The binder covered a surface with three parts: an N-terminal helix lined with nonpolar side chains, the face of a β-sheet where aromatic and acidic residues lay together, and a strongly acidic loop. This surface belonged to the target, a regulator of ribonuclease activity B domain-containing protein.

Target sequence: MSALKQMFDHIRSETDWNLDGPLRWEYFFADPAQQPLQQLAEQLTKDGYRVIDIFLGERDEDDGDDEESYFLHVDKLEHHTLETLNQRNAAFDALAKRFHVAAYDGMDVGPA

The starting design was a minibinder of 92 residues: MRELIRELEERYERLRDPEEREILKRAIKVVKFLDRHYPEAEVRVQPSDDGGFLIYAKVREEQVEELRRRIRARVPVGLLDNGNKLLVLIFP

In silico complex, binder last:
Amino acid sequence: MSALKQMFDHIRSETDWNLDGPLRWEYFFADPAQQPLQQLAEQLTKDGYRVIDIFLGERDEDDGDDEESYFLHVDKLEHHTLETLNQRNAAFDALAKRFHVAAYDGMDVGPA
Amino acid sequence: MRELIRELEERYERLRDPEEREILKRAIKVVKFLDRHYPEAEVRVQPSDDGGFLIYAKVREEQVEELRRRIRARVPVGLLDNGNKLLVLIFP
């Protein structure tokens, strides 16, 4: 069972959220510099996403010499199935590359 | 969370596959971060069949957004990329 499928199963069994309707889906992009993230944020705003923030990732004493990254945080109220989320993730991976953003860093989800 | 960390570290010592070891190493880093900064959090770790890990962290509602921001630097680039199999889910 994939991690995404486990996530859907967990939401279904452990929350009262309605997976058959809109949920608050959150998406993150990462880059060492802010400028590509700002350009991507402008595009995502035009595409109907809400830009929450661009922030510098916090470092901890356990992080060692890891390079700092900035993160672009957006969300959208929308419905996903496992299939459509996989398609969105692939599309966002391609979008990051088009904007010269180092990574589409992943997603999270919350109640509507 | 100390017992969970000890169990994960014991699993790490037995694990042979380099990719799975790297993913588990990052998962342990996340749990140690949670133990240090969110000691009252309810944390569960579930391995996936593809060699990855899903971490569930239940925290107080007012901590959710703060934790989401702080955890990003410790989660490898996306479960969504073919090489990344670590997902951290944060719930009130």
């Amino acid at each position: 069972m994939s991690a995404l499928k486990q996530m859907f199963d967990h939401i279904r069994s452990e929350t009262d959220w309605n997976l058959d309707g809109p949920l608050r889906w959150e998406y993150f992009f990462a880059d060492p510099a802010q400028q590509p993230l700002q350009q991507l944020a402008e595009q995502l705003t035009k595409d109907g996403y809400r830009v929450i923030d661009i922030f510098l990732g916090e470092r901890d004493e356990d992080d060692g010499d890891d390079e700092e990254s900035y993160f672009l945080h957006v969300d959208k109220l929308e419905h996903h199935t496992l299939e459509t989320l996989n398609q969105r993730n692939a599309a966002f991976d391609a979008l990051a590359k088009r904007f010269h953003v180092a990574a589409y860093d992943g997603m999270d989800v919350g109640p509507a | 969370m100390r017992e969970l960390i000890r169990e994960l570290e014991e699993r790490y010592e037995r694990l042979r596959d380099p990719e799975e070891r790297e993913i588990l190493k990052r998962a342990i880093k996340v749990v140690k971060f949670l133990d240090r900064h969110y000691p009252e959090a309810e944390v569960r770790v579930q391995p996936s069949d593809d060699g990855g890990f899903l971490i569930y962290a239940k925290v107080r509602e007012e901590q959710v957004e703060e934790l989401r921001r702080r955890i990003r630097a410790r989660v490898p680039v996306g479960l969504l990329d073919n090489g990344n199999k670590l997902l951290v889910l944060i719930f009130p």

All structures and binding outcomes here were predicted from computer models of the interface, and none was measured. Each mutant was made by replacing binder residues in the best design so far, and its replacements were carried forward only if it ranked higher.

Introducing Y56R and F91L gave a large improvement in predicted binding, and both were kept. On the binder's second strand, arginine lay against target H10 as tyrosine had, and added a salt bridge to target E14. On the third strand, leucine retained target T15 and W17 while exchanging H10 for E14. The new charge pair and the smaller hydrophobic side chain may both have helped.

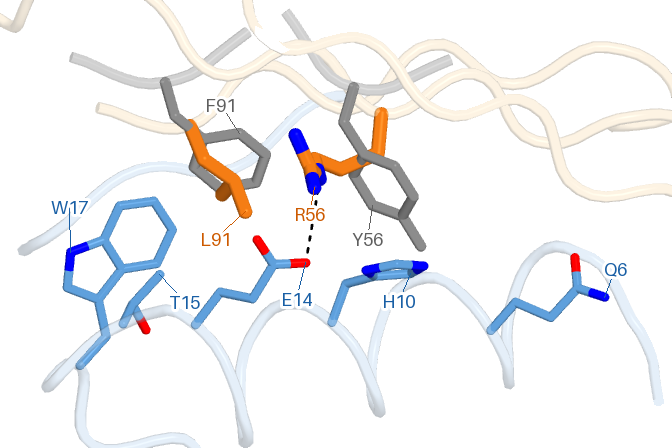
Binder replacements F91L and Y56R beside target H10, E14, T15 and W17, with old side chains gray, new ones orange and target residues blue. In every panel, a dashed line is a polar contact in that particular model; only those that persist from model to model count as bonds in the text.

With D49T and L91F, predicted binding weakened sharply. Threonine in the binder's loop kept the backbone pairing with target M1 but lost aspartate's additional hydrogen bond and packing there. The restored phenylalanine touched target H10 and W17, giving up E14 and T15. Either end of the target helix could have accounted for the decline.

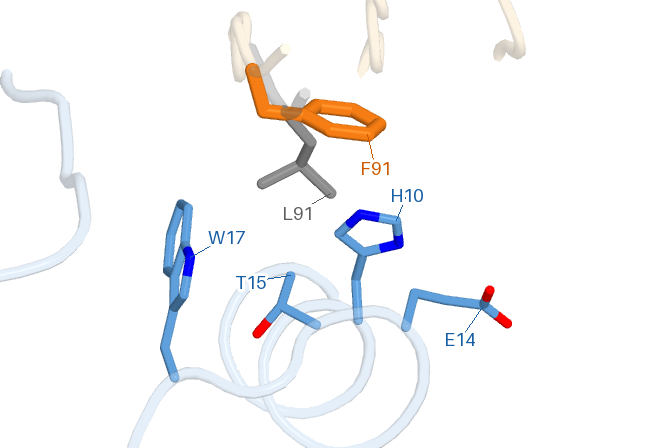
Binder replacement L91F near target H10, E14, T15 and W17.

Against the best design so far, the mutant Q46E, L86F, L89F, L91Q was predicted to bind less well. Binder E46 still hydrogen-bonded to target H10, F86 made no lasting contact, and F89 reached target W17 and V109. Glutamine at 91, however, left target T15 and W17, suggesting that a polar amide suited this patch poorly.

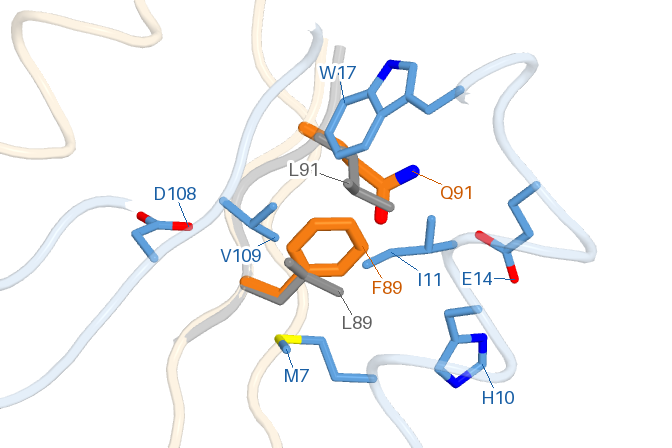
Binder replacements L89F and L91Q among target M7, I11, E14, W17 and V109.

Introducing R26K and R72N produced no appreciable shift in predicted binding. Binder position 26 lost its salt bridge to target D66. On the binder's third helix, asparagine still rested on target F28 but gave up arginine's contacts with target F71, D105 and M107. Binder A73 took up the F71 contact, although this hardly explained why the losses cost so little.

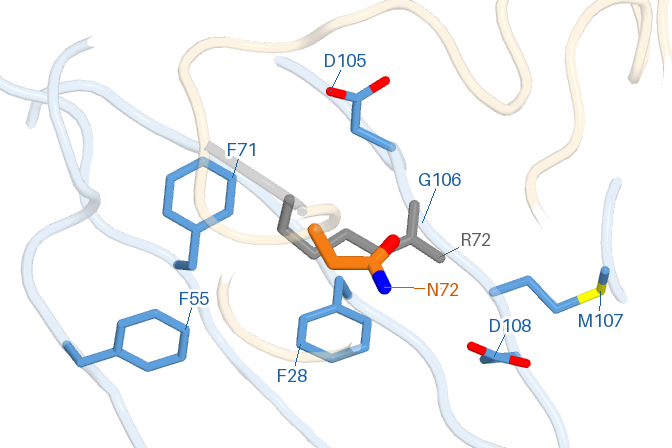
Binder replacement R72N facing target F28, F71, D105 and M107.

With V77I and L91N, modelled binding fell steeply. Isoleucine lost valine's contact with target A103, and asparagine kept only target W17 among leucine's partners. A polar residue probably covered that patch less effectively, though the two effects were not separated.

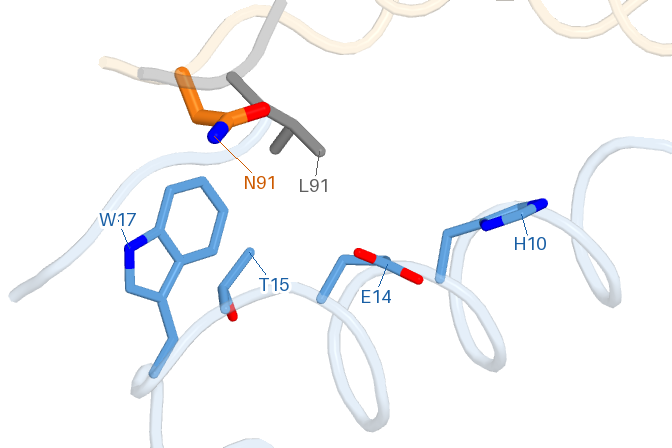
Binder replacement L91N beside target E14, T15 and W17.

Compared with the best design so far, the mutant Q46E, R56I, R74K, L87V was predicted to bind better, and it took the lead. Binder E46 hydrogen-bonded to both target Q6 and H10, while V87 settled against A3, L4 and M7 of the target helix. Isoleucine at 56 kept target H10 but could not pair with target E14, a role that passed to binder R44. Lysine at 74 paired with target D63 in place of E58 and D60. A closer fit along the helix was one plausible source of the gain.

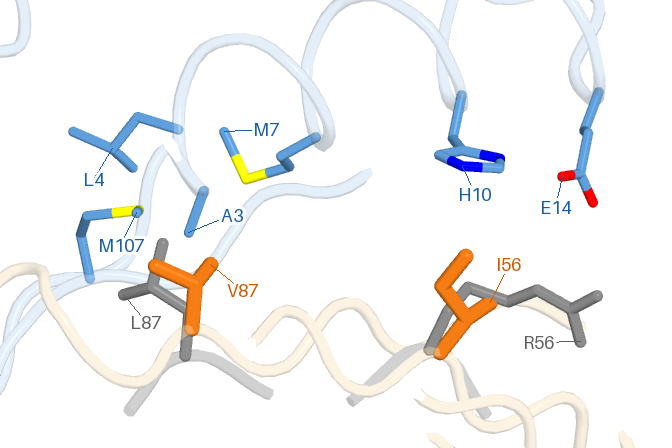
Binder replacements L87V and R56I along target A3, L4, M7, H10 and E14.

Introducing D49E and F53D left predicted binding about the same. Glutamate reproduced aspartate's contacts with target M1, as its similar chemistry would suggest. Binder position 53 only grazed target A3 with either side chain.

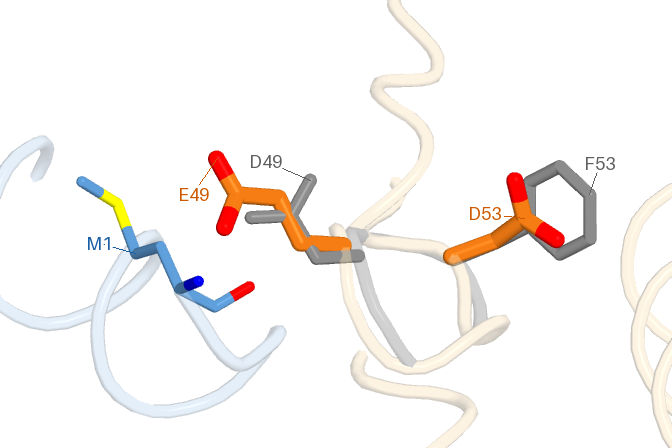
Binder replacements D49E and F53D, shown with target M1.

With R68M, R70Y, V77L and N84L, predicted binding weakened. Methionine still lay against target E26 and D108 but had no charge to pair with them, and tyrosine lost the salt bridge to target E58. The two leucines gave up contacts with target A103, L4 and N89. Removing positive charge opposite an acidic surface probably contributed.

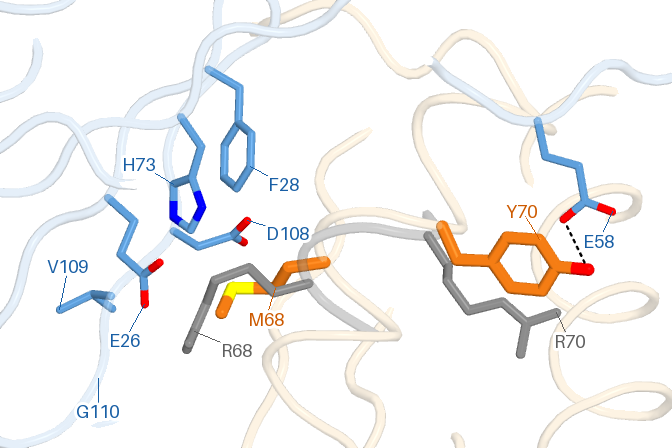
Binder replacements R68M and R70Y opposite target E26, E58 and D108.

Relative to the best design so far, the mutant P47S, L54W, R72H, V77I was computed to bind far worse. Serine preserved a backbone hydrogen bond to target Q6, but tryptophan lost leucine's contact with target M7, perhaps because its bulk fitted poorly. Histidine kept target F28 without arginine's salt bridges to target D105 and D108, and isoleucine again lost target A103.

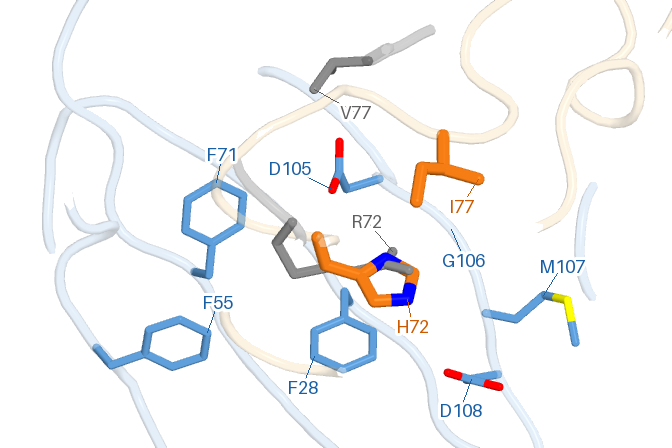
Binder replacements R72H and V77I near target F28, F71, D105 and D108.

Introducing E46Q, F53Y, R68K and V77L improved predicted binding, and all four were carried forward. Glutamine kept the hydrogen bond to target H10, and tyrosine remained peripheral. Lysine retained the salt bridge to target E26, though it lost the one to D108 and sat near the like charge of target R24. The backbone at binder L77 gained a hydrogen bond to target D105, so a better-seated loop may have outweighed those costs.

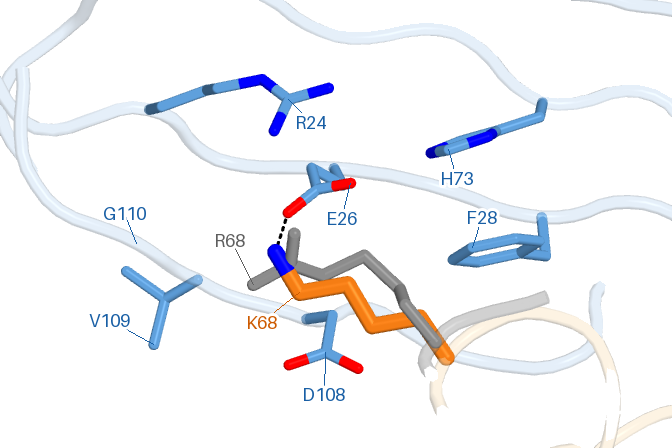
Binder replacement R68K among target R24, E26, D108 and V109.

With Q46K and K68Y, modelled binding declined. Lysine at 46 merely brushed target Q6 and H10, losing glutamine's hydrogen bond. Tyrosine reached the backbone of target V109 but forfeited the salt bridge to target E26, again suggesting a preference for positive charge at binder position 68.

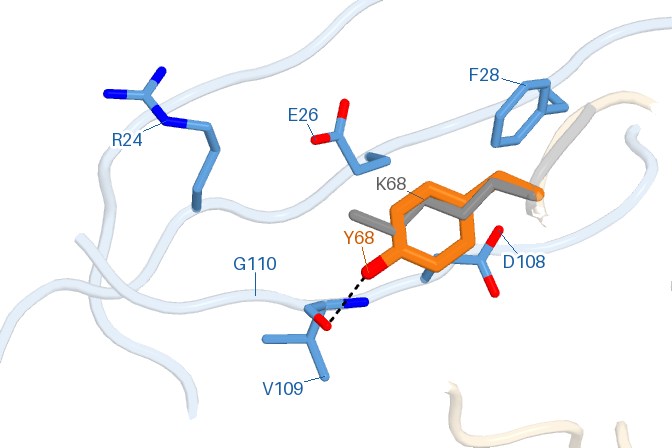
Binder replacement K68Y beside target E26, D108 and V109.

Set against the best design so far, the mutant Q46D, P47S, R72I, L89Y was predicted to bind more weakly. The short aspartate lost target H10, while serine kept the backbone bond to target Q6. Isoleucine covered target F28 and F71 but lacked arginine's polar bonds. Tyrosine's added contacts with target H10, W17 and V109 evidently did not compensate.

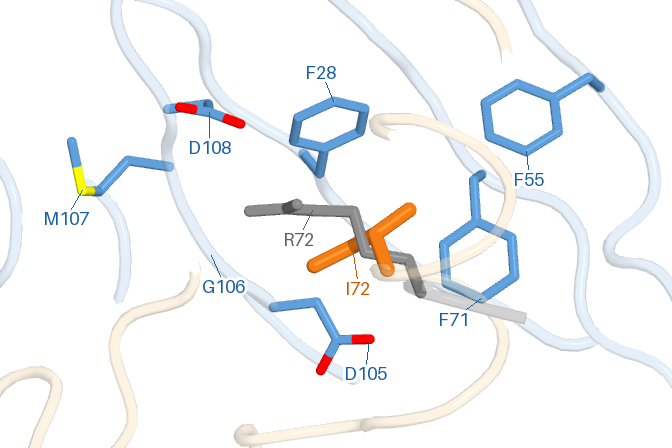
Binder replacement R72I facing target F28, F71, D105 and D108.

Introducing Q46N, K74N, L77R and I90A brought essentially no change in predicted binding. Asparagine at 74 traded salt bridges to target D60 and D63 for a hydrogen bond to the D60 backbone. Arginine at 77 kept the bond to target D105, which ran through the binder's backbone. Binder position 90 had scarcely met the target, and the loss of the bond from position 46 to target H10 was tolerated here.

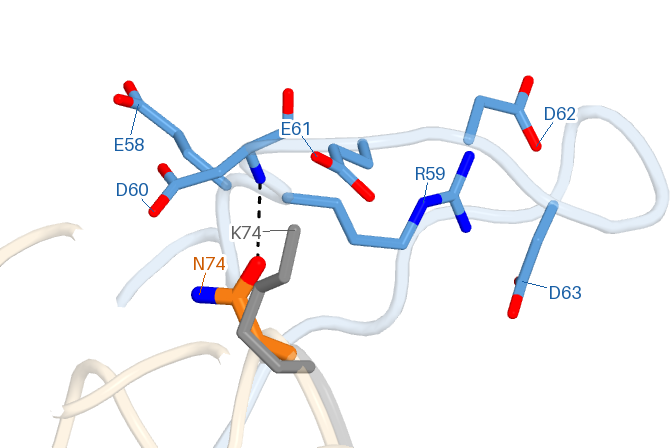
Binder replacement K74N beside the target loop from E58 to D63.

With D49Y, D50N, R69L and R72L, predicted binding dropped. Tyrosine lost a hydrogen bond to target M1, and asparagine made no persistent contact. The leucines lay against the target's aromatic F28, F55 and F71 but gave up salt bridges to target D53, D105 and D108. Hydrophobic contact alone may have been insufficient on this mixed surface.

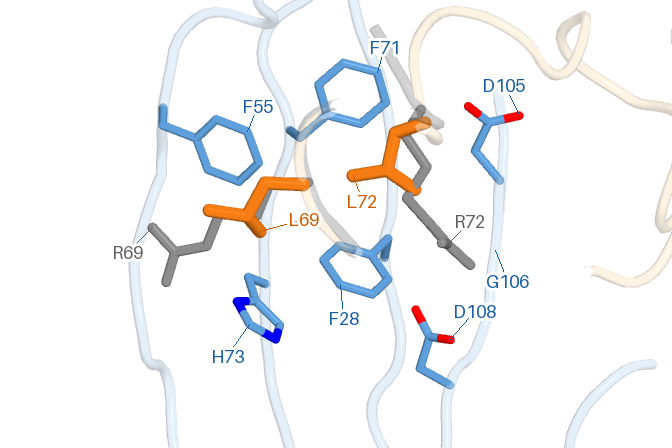
Binder replacements R72L and R69L over target F28, F55, F71, D105 and D108.

The mutant R36K, L89F was predicted to bind about as well as the best design so far. Lysine kept the salt bridge to target D62 and lost that to E61. Phenylalanine added target H10, W17 and V109 to leucine's M7 and I11, while binder L91 lost target T15. Broader contact brought no net gain in this pairing.

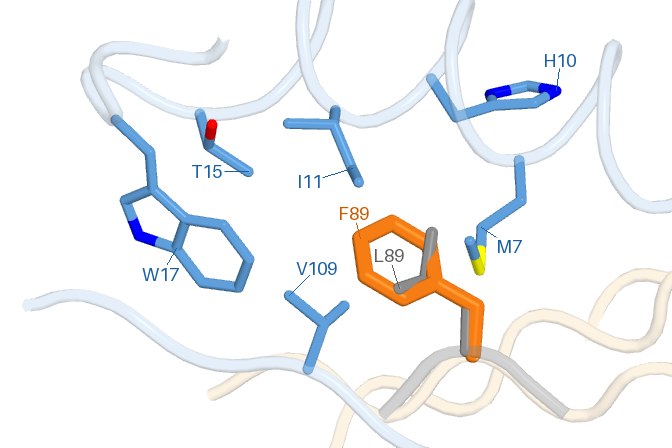
Binder replacement L89F among target M7, H10, I11, W17 and V109.

Introducing S48V, L54V, L77Y and G78Y gave a decline in predicted binding. Valine at 48 kept target S2 and A3, but neighboring binder D49 lost its hydrogen bonds to target M1. Valine at 54 withdrew from target Q6, M7 and H10 to touch only A3. The tyrosines lost the loop's backbone bonds to target D105, possibly because the loop depended on glycine's flexibility.

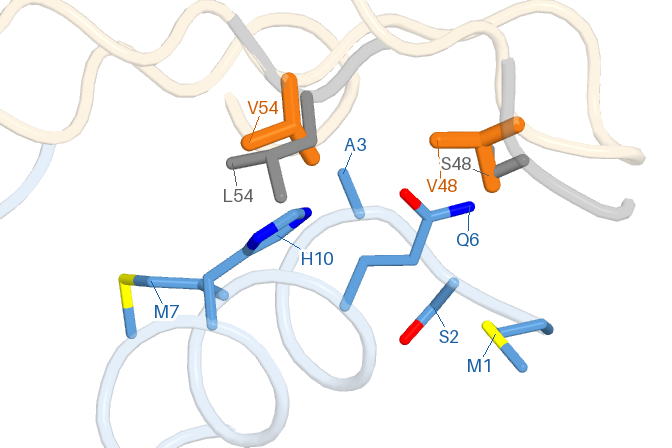
Binder replacements S48V and L54V along target S2, A3, Q6, M7 and H10.

The best design overall differed from the start by F53Y, Y56I, R68K, R74K, V77L, L87V and F91L, and was predicted to bind far better, with a confidently modelled interface.

Its sequence was: MRELIRELEERYERLRDPEEREILKRAIKVVKFLDRHYPEAEVRVQPSDDGGYLIIAKVREEQVEELKRRIRAKVPLGLLDNGNKLVVLILP

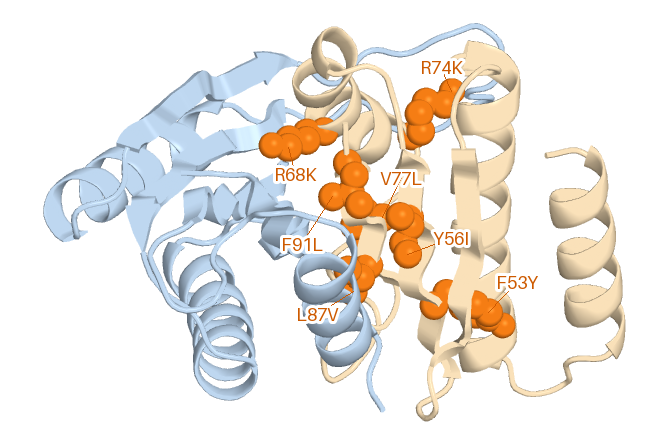
The whole final complex, with the target pale blue, the binder pale orange and side chains that differ from the start as orange spheres.

Against the target's N-terminal helix and W17, the predictions favored aliphatic side chains on the binder's sheet: L54, I56, V87, L89 and L91, with phenylalanine also tolerated at 89. Glutamine or glutamate at binder position 46 and an acidic residue at 49 supplied hydrogen bonds alongside them. Against the target's sheet and acidic loop, they favored a basic third helix, with lysine or arginine at 68 and arginines at 69, 70 and 72, followed by a loop whose backbone at 77 and 78 could reach target D105. Not every charge was essential, since asparagine was tolerated at binder positions 72 and 74.

The predictions disfavored binders with phenylalanine or a polar amide at 91, tryptophan or valine at 54, an uncharged residue at 68, histidine or an aliphatic residue at 72, isoleucine at 77, or tyrosine at 78. Because replacements always came in groups, each of these preferences remained an inference.